Q: What is the target, and what is being placed against it? The target chain reads: MMKPPAASIDDYLSKLPLEQRTALETLRGQIRAVVPQAEETISYGLPTFKLNGNLVHFGAAAKHCAFYPGAVMDHFADRLAGFETAKGTIRFQPAAPLPPDLIHDIVAFRVVQNLEIAAERAARKAR
The starting binder chain reads: EVQLVESGGGLVQAGGSLRLSCVASGIIIRKELIAWYRQPPGNERDWVATIYKDAIQYADSVKGRFTVSRDNAKNTLYLQMNSLEPEDTATYYCWDLFKPIWGQGTLVTVSS

A model of the two together, with the target as the first chain:
């Protein structure tokens, strides 16, 4: 039987073990500081920030936390060399949070990407 | 040191106009992603508009009434506010995403 997706980020986090919840609340706060007016929601069953579309996601797996920053992995390859990564995913342990400046730069990069896509769509519609 | 300084706020009658300025120092404003936010009394900050290079976006609540412009020689961003409504009453801030840094804010009061 499939569990219903969480109703909100608060709902999602409330169901996690304390260590994962604390780590993801920290990540949530770091993202919120970069994009104070981004919408916080659930998309694809995951905690999600939206600004001109989906911006970033995050969540917990059985043995780690994960940050899903979108199409940034090649751009940040050198800075990600010391971290465990998979397709579109940066994994981290609750006790070893991602560096705040890395989170800031990734989220800012995503903000620019989404803004440029939105501006291009607006320009095409006006043509 | 990086600073953003807002000015141009004040008391204005509904239907009136006001131009806010955001003067930047320590950065080249044309190269930054800058947003206008506003904080109505007793409420959270609301996004108003964003400018990055030639891309400009506005919140639905201000489209057609507010216009962002930039004077690169003066390193200054402007917010032209027309057809002001009492609901536009707020402290207006500029925000540089890349630092990040907020300005100190400038108060706009729109009376009915």

A: The target is a YdhG-like domain-containing protein from Pseudomonadota, and the chain shown may be one domain of it. The binder is a nanobody, numbered here straight along its chain rather than by an antibody scheme. Nothing here comes from a binding experiment: the structures and the outcomes are all computed predictions.

Q: Where on the target does the nanobody sit?

A: In the model it sits on a mostly nonpolar surface built from helices. Val111, Val112 and Leu115 of the target form a greasy ridge, with Ala108, Ala118 and Ala119 close by and Glu116 as a charged neighbour. Val34 and His104 lie to one side, and a loop offers Pro36 and Gln37. Asn52 adds another polar spot. From the binder, Leu33, Tyr52, Ala55 and Gln57 cover the ridge together with Phe98, while Leu97 reaches Val34, Ala108 and Val111. Tyr37 and Trp47 of the framework lie against Gln37.

Q: Trial 1 changes CDR1 and CDR2 together. How is the thermodynamic favourability of binding affected by L33Y/Y52L?

A: It goes down, and the predicted loss is large. In the parent sequence, Leu33 packs against target Leu115 and Tyr52 against target Val112. With both replaced, the model finds no placement it can trust, so there are no new contacts to read. One inference is that swapping an aliphatic for an aromatic, and the reverse, upsets the fit on the ridge. The pair cannot say which swap matters more. The parent sequence stays as it is.

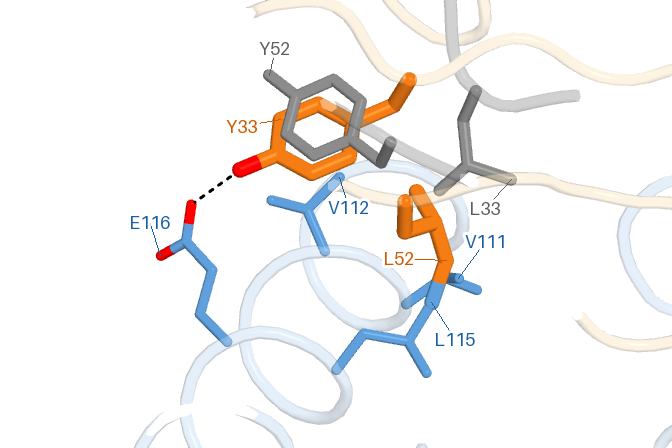
Close-up of L33Y/Y52L, with the old side chains in gray, the new ones in orange and target residues Val111, Val112, Leu115 and Glu116 in blue. Dashes in these pictures mark polar contacts in a single prediction; the text goes by what most predictions agree on, which may be fewer bonds.

Q: Trial 2 turns to the end of CDR2. Is this binder improved by Q57L?

A: It appears not; binding is predicted to worsen. Gln57 hydrogen-bonds to target Asn52 and also packs on target Leu115. Leu57 keeps the Leu115 contact but, being nonpolar, cannot make the hydrogen bond. That lost polar partner is a likely reason, though the binder also settles in a different pose, which blurs the comparison. The substitution is dropped.

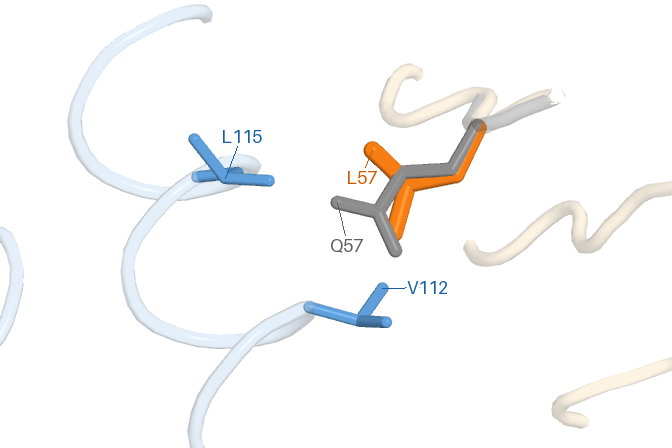
Close-up of Q57L, with the old binder laid onto the new pose and target residues Val112 and Leu115 drawn.

Q: Trial 3 makes two changes within CDR2. In which direction does T50A/A55Q push binding?

A: Downward, by prediction. Position 50 hardly meets target Leu115 before or after. Ala55 packs on Leu115, whereas Gln55 lies against target Phe109 and Val112 in a shifted pose. A polar side chain on such a greasy surface may be a poor trade, but the two substitutions came together and neither can be blamed alone. The parent sequence is unchanged.

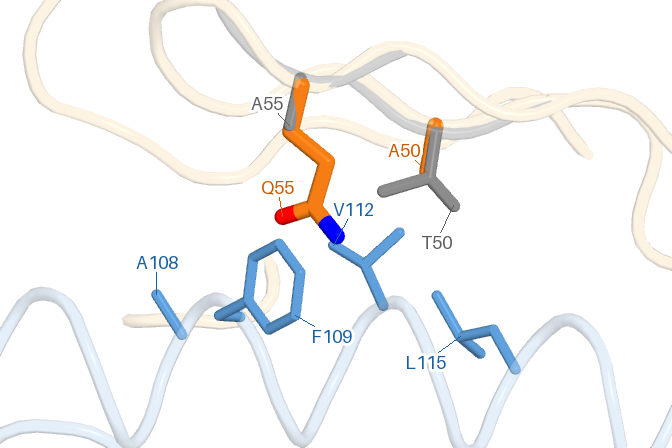
Close-up of T50A/A55Q, with the old binder laid onto the new pose and target residues Ala108, Phe109, Val112 and Leu115 drawn.

Q: Trial 4 changes the CDR2 tyrosine alone. How is the thermodynamic favourability of binding affected by Y52N?

A: It goes down, again with a large predicted loss. Tyr52 lays its ring against target Val112. Asn52 on the binder, not to be confused with the target's Asn52, is small and polar, and the model no longer offers a reliable pose. The likely cause is the loss of a broad nonpolar surface. Tyr52 is kept.

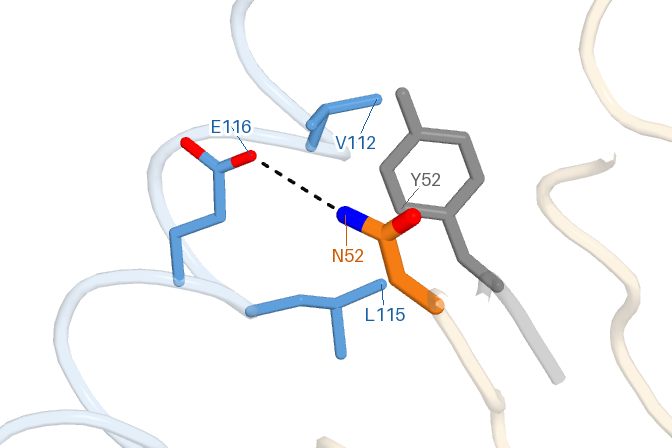
Close-up of Y52N, with target residues Val112, Leu115 and Glu116 drawn.

Q: Trial 5 moves to CDR3. Is this binder improved by F98L?

A: It appears not; binding is predicted to be much worse. Phe98 also packs on target Val112. Leucine is still nonpolar but lacks the flat ring, and the modelled complex loses its dependable pose. This suggests that greasiness alone does not suffice at this position. Phe98 stays.

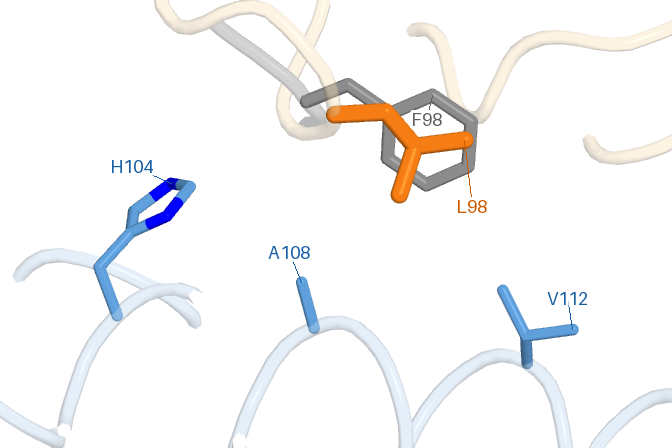
Close-up of F98L, with target residues His104, Ala108 and Val112 drawn.

Q: Trial 6 exchanges one aliphatic residue for another in CDR2. In which direction does I56L push binding?

A: Upward, by prediction. Neither Ile56 nor Leu56 has a lasting contact with the target, so the gain is not a direct one. Elsewhere, framework Tyr37 now packs on target Pro36, but the contacts do not show how position 56 would bring that about. I56L is carried forward into the parent sequence.

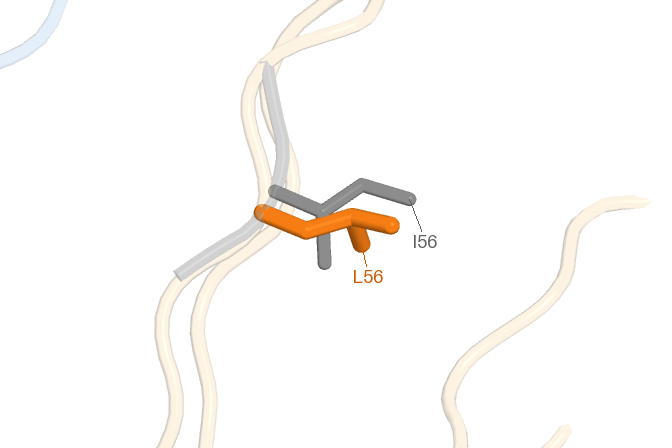
Close-up of I56L, where no target residue is close enough to be drawn.

Q: Trial 7 returns to CDR1, now with a single change. How is the thermodynamic favourability of binding affected by L33F?

A: It goes down, with a large predicted loss. Leu33 touches target Val111, Val112 and Leu115 only lightly in this parent sequence. Phe33 packs more firmly on Val111 and Leu115, so the listed contacts look better while the prediction is much worse. Perhaps the bulkier ring strains its surroundings, but the contacts do not show it. Leu33 remains.

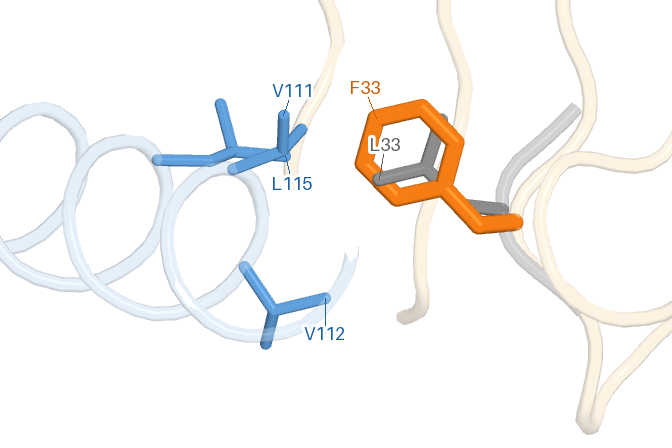
Close-up of L33F, with target residues Val111, Val112 and Leu115 drawn.

Q: Trial 8 repeats an earlier change, now alongside Leu56. Is this binder improved by Y52N?

A: It appears not; binding is predicted to worsen by a wide margin, as it does before I56L is present. Tyr52 still packs on target Val112, and with asparagine there the model again fails to commit to a pose. The same inference holds: a small polar group replaces a large aromatic one on a nonpolar surface. The parent sequence keeps Tyr52.

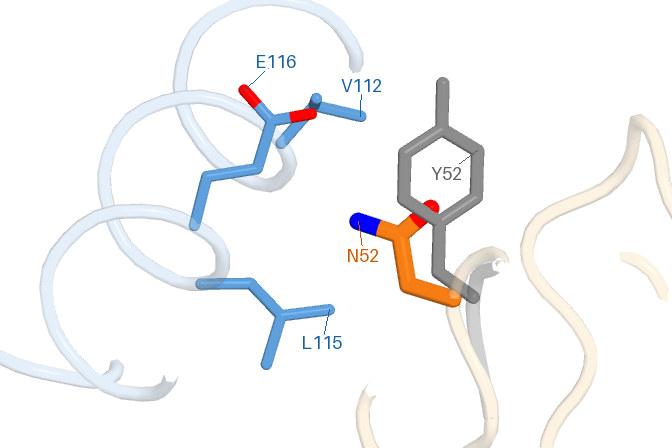
Close-up of Y52N beside Leu56, with the variant laid onto the earlier design's pose and target residues Val112, Leu115 and Glu116 drawn.

Q: Trial 9 keeps a ring at the CDR3 position but adds a hydroxyl. In which direction does F98Y push binding?

A: Downward, and far, by prediction. Phe98 packs on target Val112; with Tyr98 no trustworthy placement emerges. The ring is retained, so the added polar hydroxyl is the natural suspect, perhaps because it is poorly accommodated in nonpolar surroundings. Phe98 is retained.

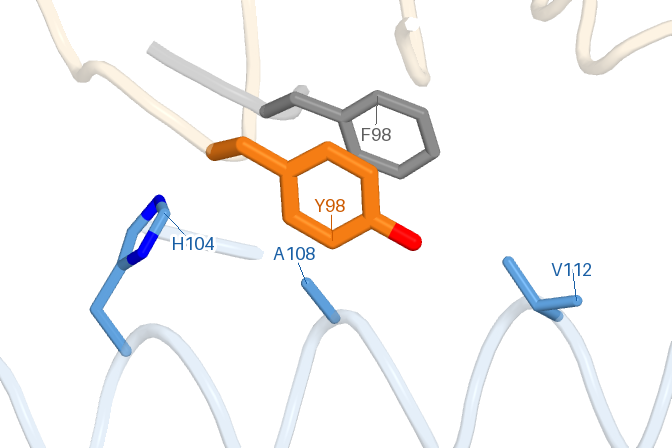
Close-up of F98Y, with target residues His104, Ala108 and Val112 drawn.

Q: Trial 10 changes the neighbouring lysine in CDR3. How is the thermodynamic favourability of binding affected by K99N?

A: It goes down, by a plain rather than a large predicted amount. Lys99 only grazes target His104, and the shorter Asn99 has no steady contact at all. Nearby, Leu97 of the binder stops packing on target Val34. That second loss may matter more, since Lys99 contributes so little directly. The substitution is not kept.

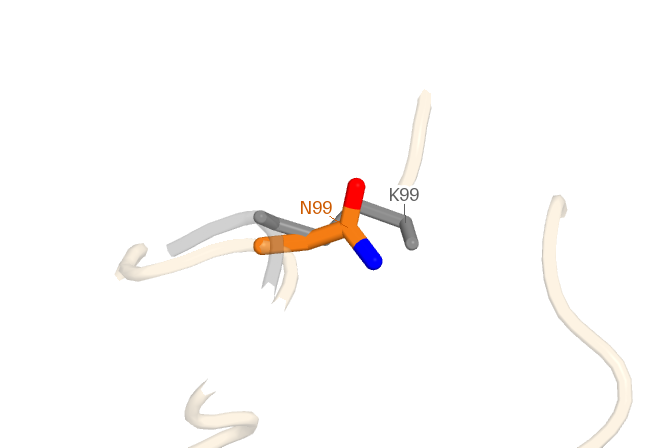
Close-up of K99N, where no target residue is close enough to be drawn.

Q: Trial 11 removes a negative charge from CDR2. Is this binder improved by D54S?

A: It appears so, by prediction. Neither Asp54 nor Ser54 holds a steady contact with the target, and no other contact change accounts for the gain. The loss of the charge is the obvious chemical difference, but how it would help is left open. D54S joins I56L in the parent sequence.

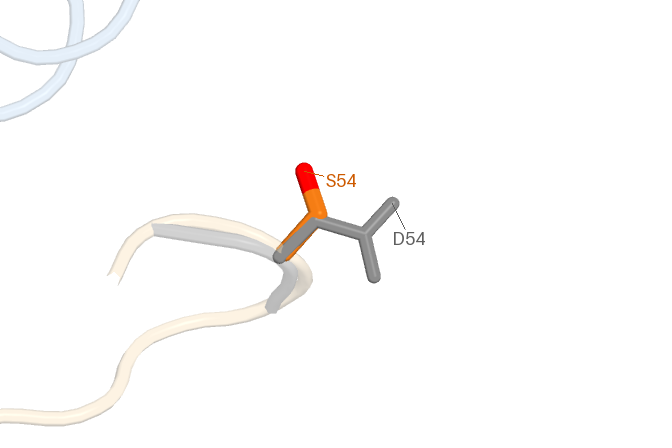
Close-up of D54S, where no target residue is close enough to be drawn.

Q: Trial 12 replaces the CDR3 proline. In which direction does P100N push binding?

A: Downward, with a large predicted drop. Pro100 packs on target His104. Asparagine is polar and lacks proline's rigid ring, and the model gives no dependable pose for it. A loop that holds its shape less well is one plausible reason. Pro100 stays.

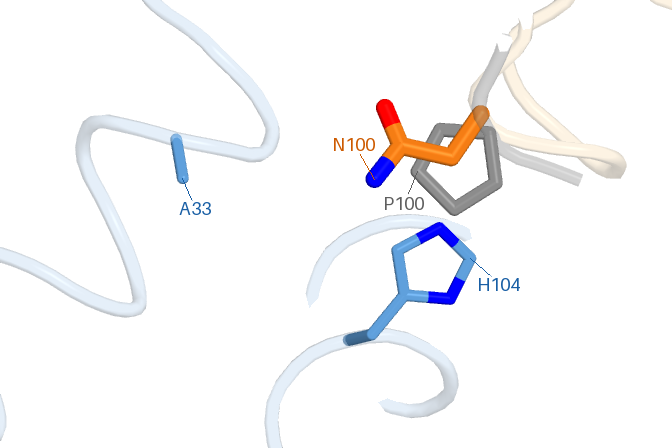
Close-up of P100N, with target residues Ala33 and His104 drawn.

Q: Trial 13 puts two arginines into CDR2. How is the thermodynamic favourability of binding affected by Y52R/Q57R?

A: It goes down, and the predicted loss is large. Tyr52 now packs on both target Val112 and Leu115, while Gln57 hydrogen-bonds to target Asn52 and packs on Leu115. With the arginines, no pose can be relied on. Two positive charges beside a nonpolar ridge are a likely burden, though the pair does not separate their effects. Both original residues remain.

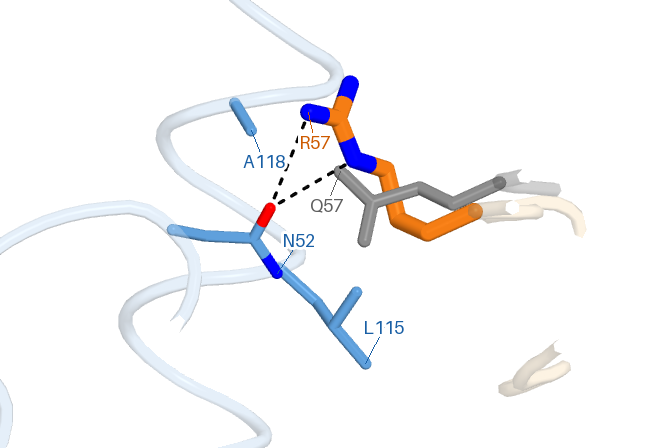
Close-up of Q57R from the Y52R/Q57R pair, with target residues Asn52, Leu115 and Ala118 drawn.

Q: Trial 14 alters a CDR1 residue away from the contact surface. Is this binder improved by I34M?

A: It appears not; binding is predicted to be much worse. Ile34 has no steady contact with the target, and with Met34 the model loses confidence in the pose. Both side chains are nonpolar, so the contacts give no direct explanation. An effect on the binder's own packing is possible but not shown. Ile34 is kept.

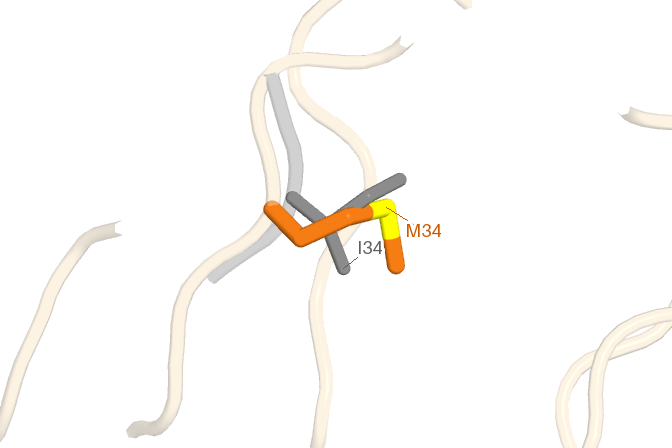
Close-up of I34M, where no target residue is close enough to be drawn.

Q: Trial 15 pairs a CDR1 change with a CDR2 change. In which direction does R30S/A55I push binding?

A: Upward, by prediction. Position 30 has no steady target contact before or after. At position 55, alanine packs only on target Leu115, while isoleucine packs on Leu115, Glu116 and Ala119. Framework Trp102 also comes to pack on target Pro36. The larger nonpolar side chain covering more of the helix is a reasonable explanation, but the share owed to R30S is unknown. Both substitutions enter the parent sequence.

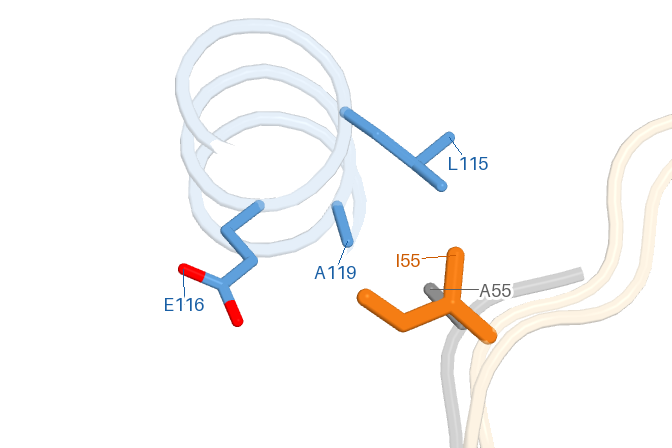
Close-up of A55I from the R30S/A55I pair, with target residues Leu115, Glu116 and Ala119 drawn.

Q: Trial 16 changes two adjacent CDR3 residues. How is the thermodynamic favourability of binding affected by L97F/F98L?

A: It goes down, with a large predicted loss. Leu97 packs on target Val34, Ala108 and Val111, and its backbone hydrogen-bonds to target His104. Phe97 keeps only the backbone bond, and Leu98 merely grazes Val112, where Phe98 packs. Tyr37, Trp95 and Trp102 lose contacts with target Gln37, Val34 and Pro36 respectively, while Leu33 gains one with Val111. The exchanged shapes seem to suit their places badly, though the pair leaves their shares unresolved. The parent sequence is unchanged.

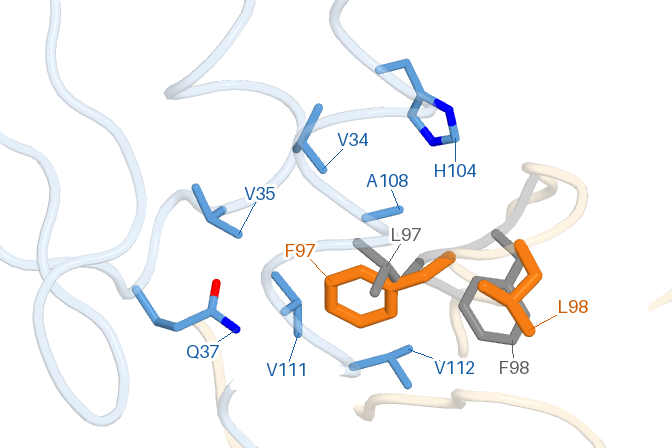
Close-up of L97F/F98L, with target residues Val34, Val35, Gln37, His104, Ala108, Val111 and Val112 drawn.

Q: Trial 17 comes back to the CDR2 tyrosine. Is this binder improved by Y52T?

A: It appears not; binding is predicted to worsen greatly. Tyr52 packs on target Val112 and Leu115, and with the much smaller threonine the model cannot settle on a credible pose. Losing the aromatic surface is again the simplest inference. Tyr52 stays.

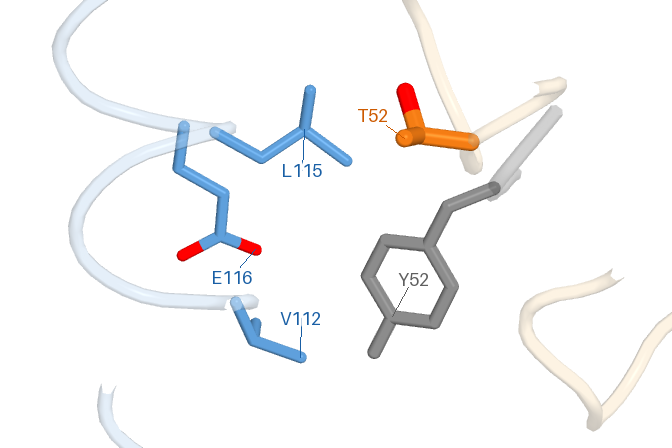
Close-up of Y52T, with the variant laid onto the earlier design's pose and target residues Val112, Leu115 and Glu116 drawn.

Q: Which design stands as the overall best, and how does it compare with the start?

A: It is the parent sequence carrying R30S, D54S, A55I and I56L, and it is predicted to bind far better than the start. Its modelled interface is confident. Tyr37 now packs on target Pro36 and Gln37 and hydrogen-bonds to Gln37, including its backbone. The full chain reads: EVQLVESGGGLVQAGGSLRLSCVASGIIISKELIAWYRQPPGNERDWVATIYKSILQYADSVKGRFTVSRDNAKNTLYLQMNSLEPEDTATYYCWDLFKPIWGQGTLVTVSS

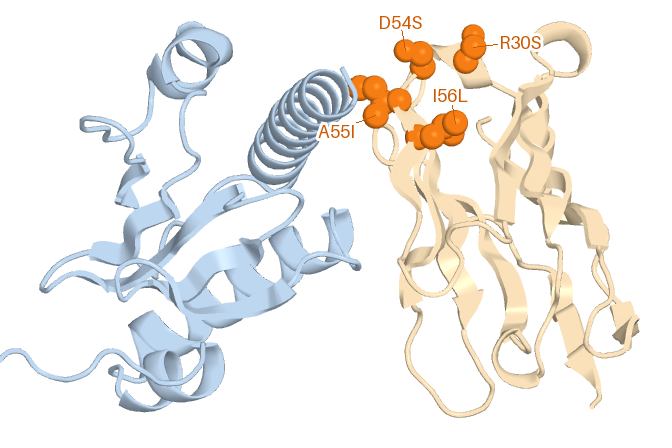
The whole final complex, with the target in pale blue, the binder in pale orange and the side chains that differ from the start as orange spheres.

Q: What does this target want from a binder?

A: The predictions favor a nonpolar, well-shaped surface against Val112 and Leu115 of the target, with a few polar contacts at its edge. Tyr52 looks essential: asparagine and threonine each fail alone, and leucine and arginine fail in pairs. Position 98 calls for phenylalanine itself, since neither leucine nor tyrosine replaces it. Leucine is favored at 33, where phenylalanine fails alone and tyrosine fails in a pair. Leucine also looks right at 97, though its only replacement is tested together with F98L.

At 57, glutamine serves both Asn52 and Leu115; leucine gives up the hydrogen bond, and arginine fares badly alongside Y52R. Position 55 seems to welcome a branched nonpolar side chain and not glutamine, with the caution that both were tried in pairs. Pro100 is best left alone, and so are Lys99 and Ile34, even though the last two contribute little or no direct contact. Tyr37, Trp47, Trp95 and Trp102 touch the Val34 to Gln37 stretch but are never varied, so their importance is only suggested.

What to avoid, then, is small polar or charged residues facing the ridge, and the assumption that any greasy side chain will do. The gains from D54S and I56L also show that residues without steady target contacts can shift the prediction, for reasons the contacts do not reveal.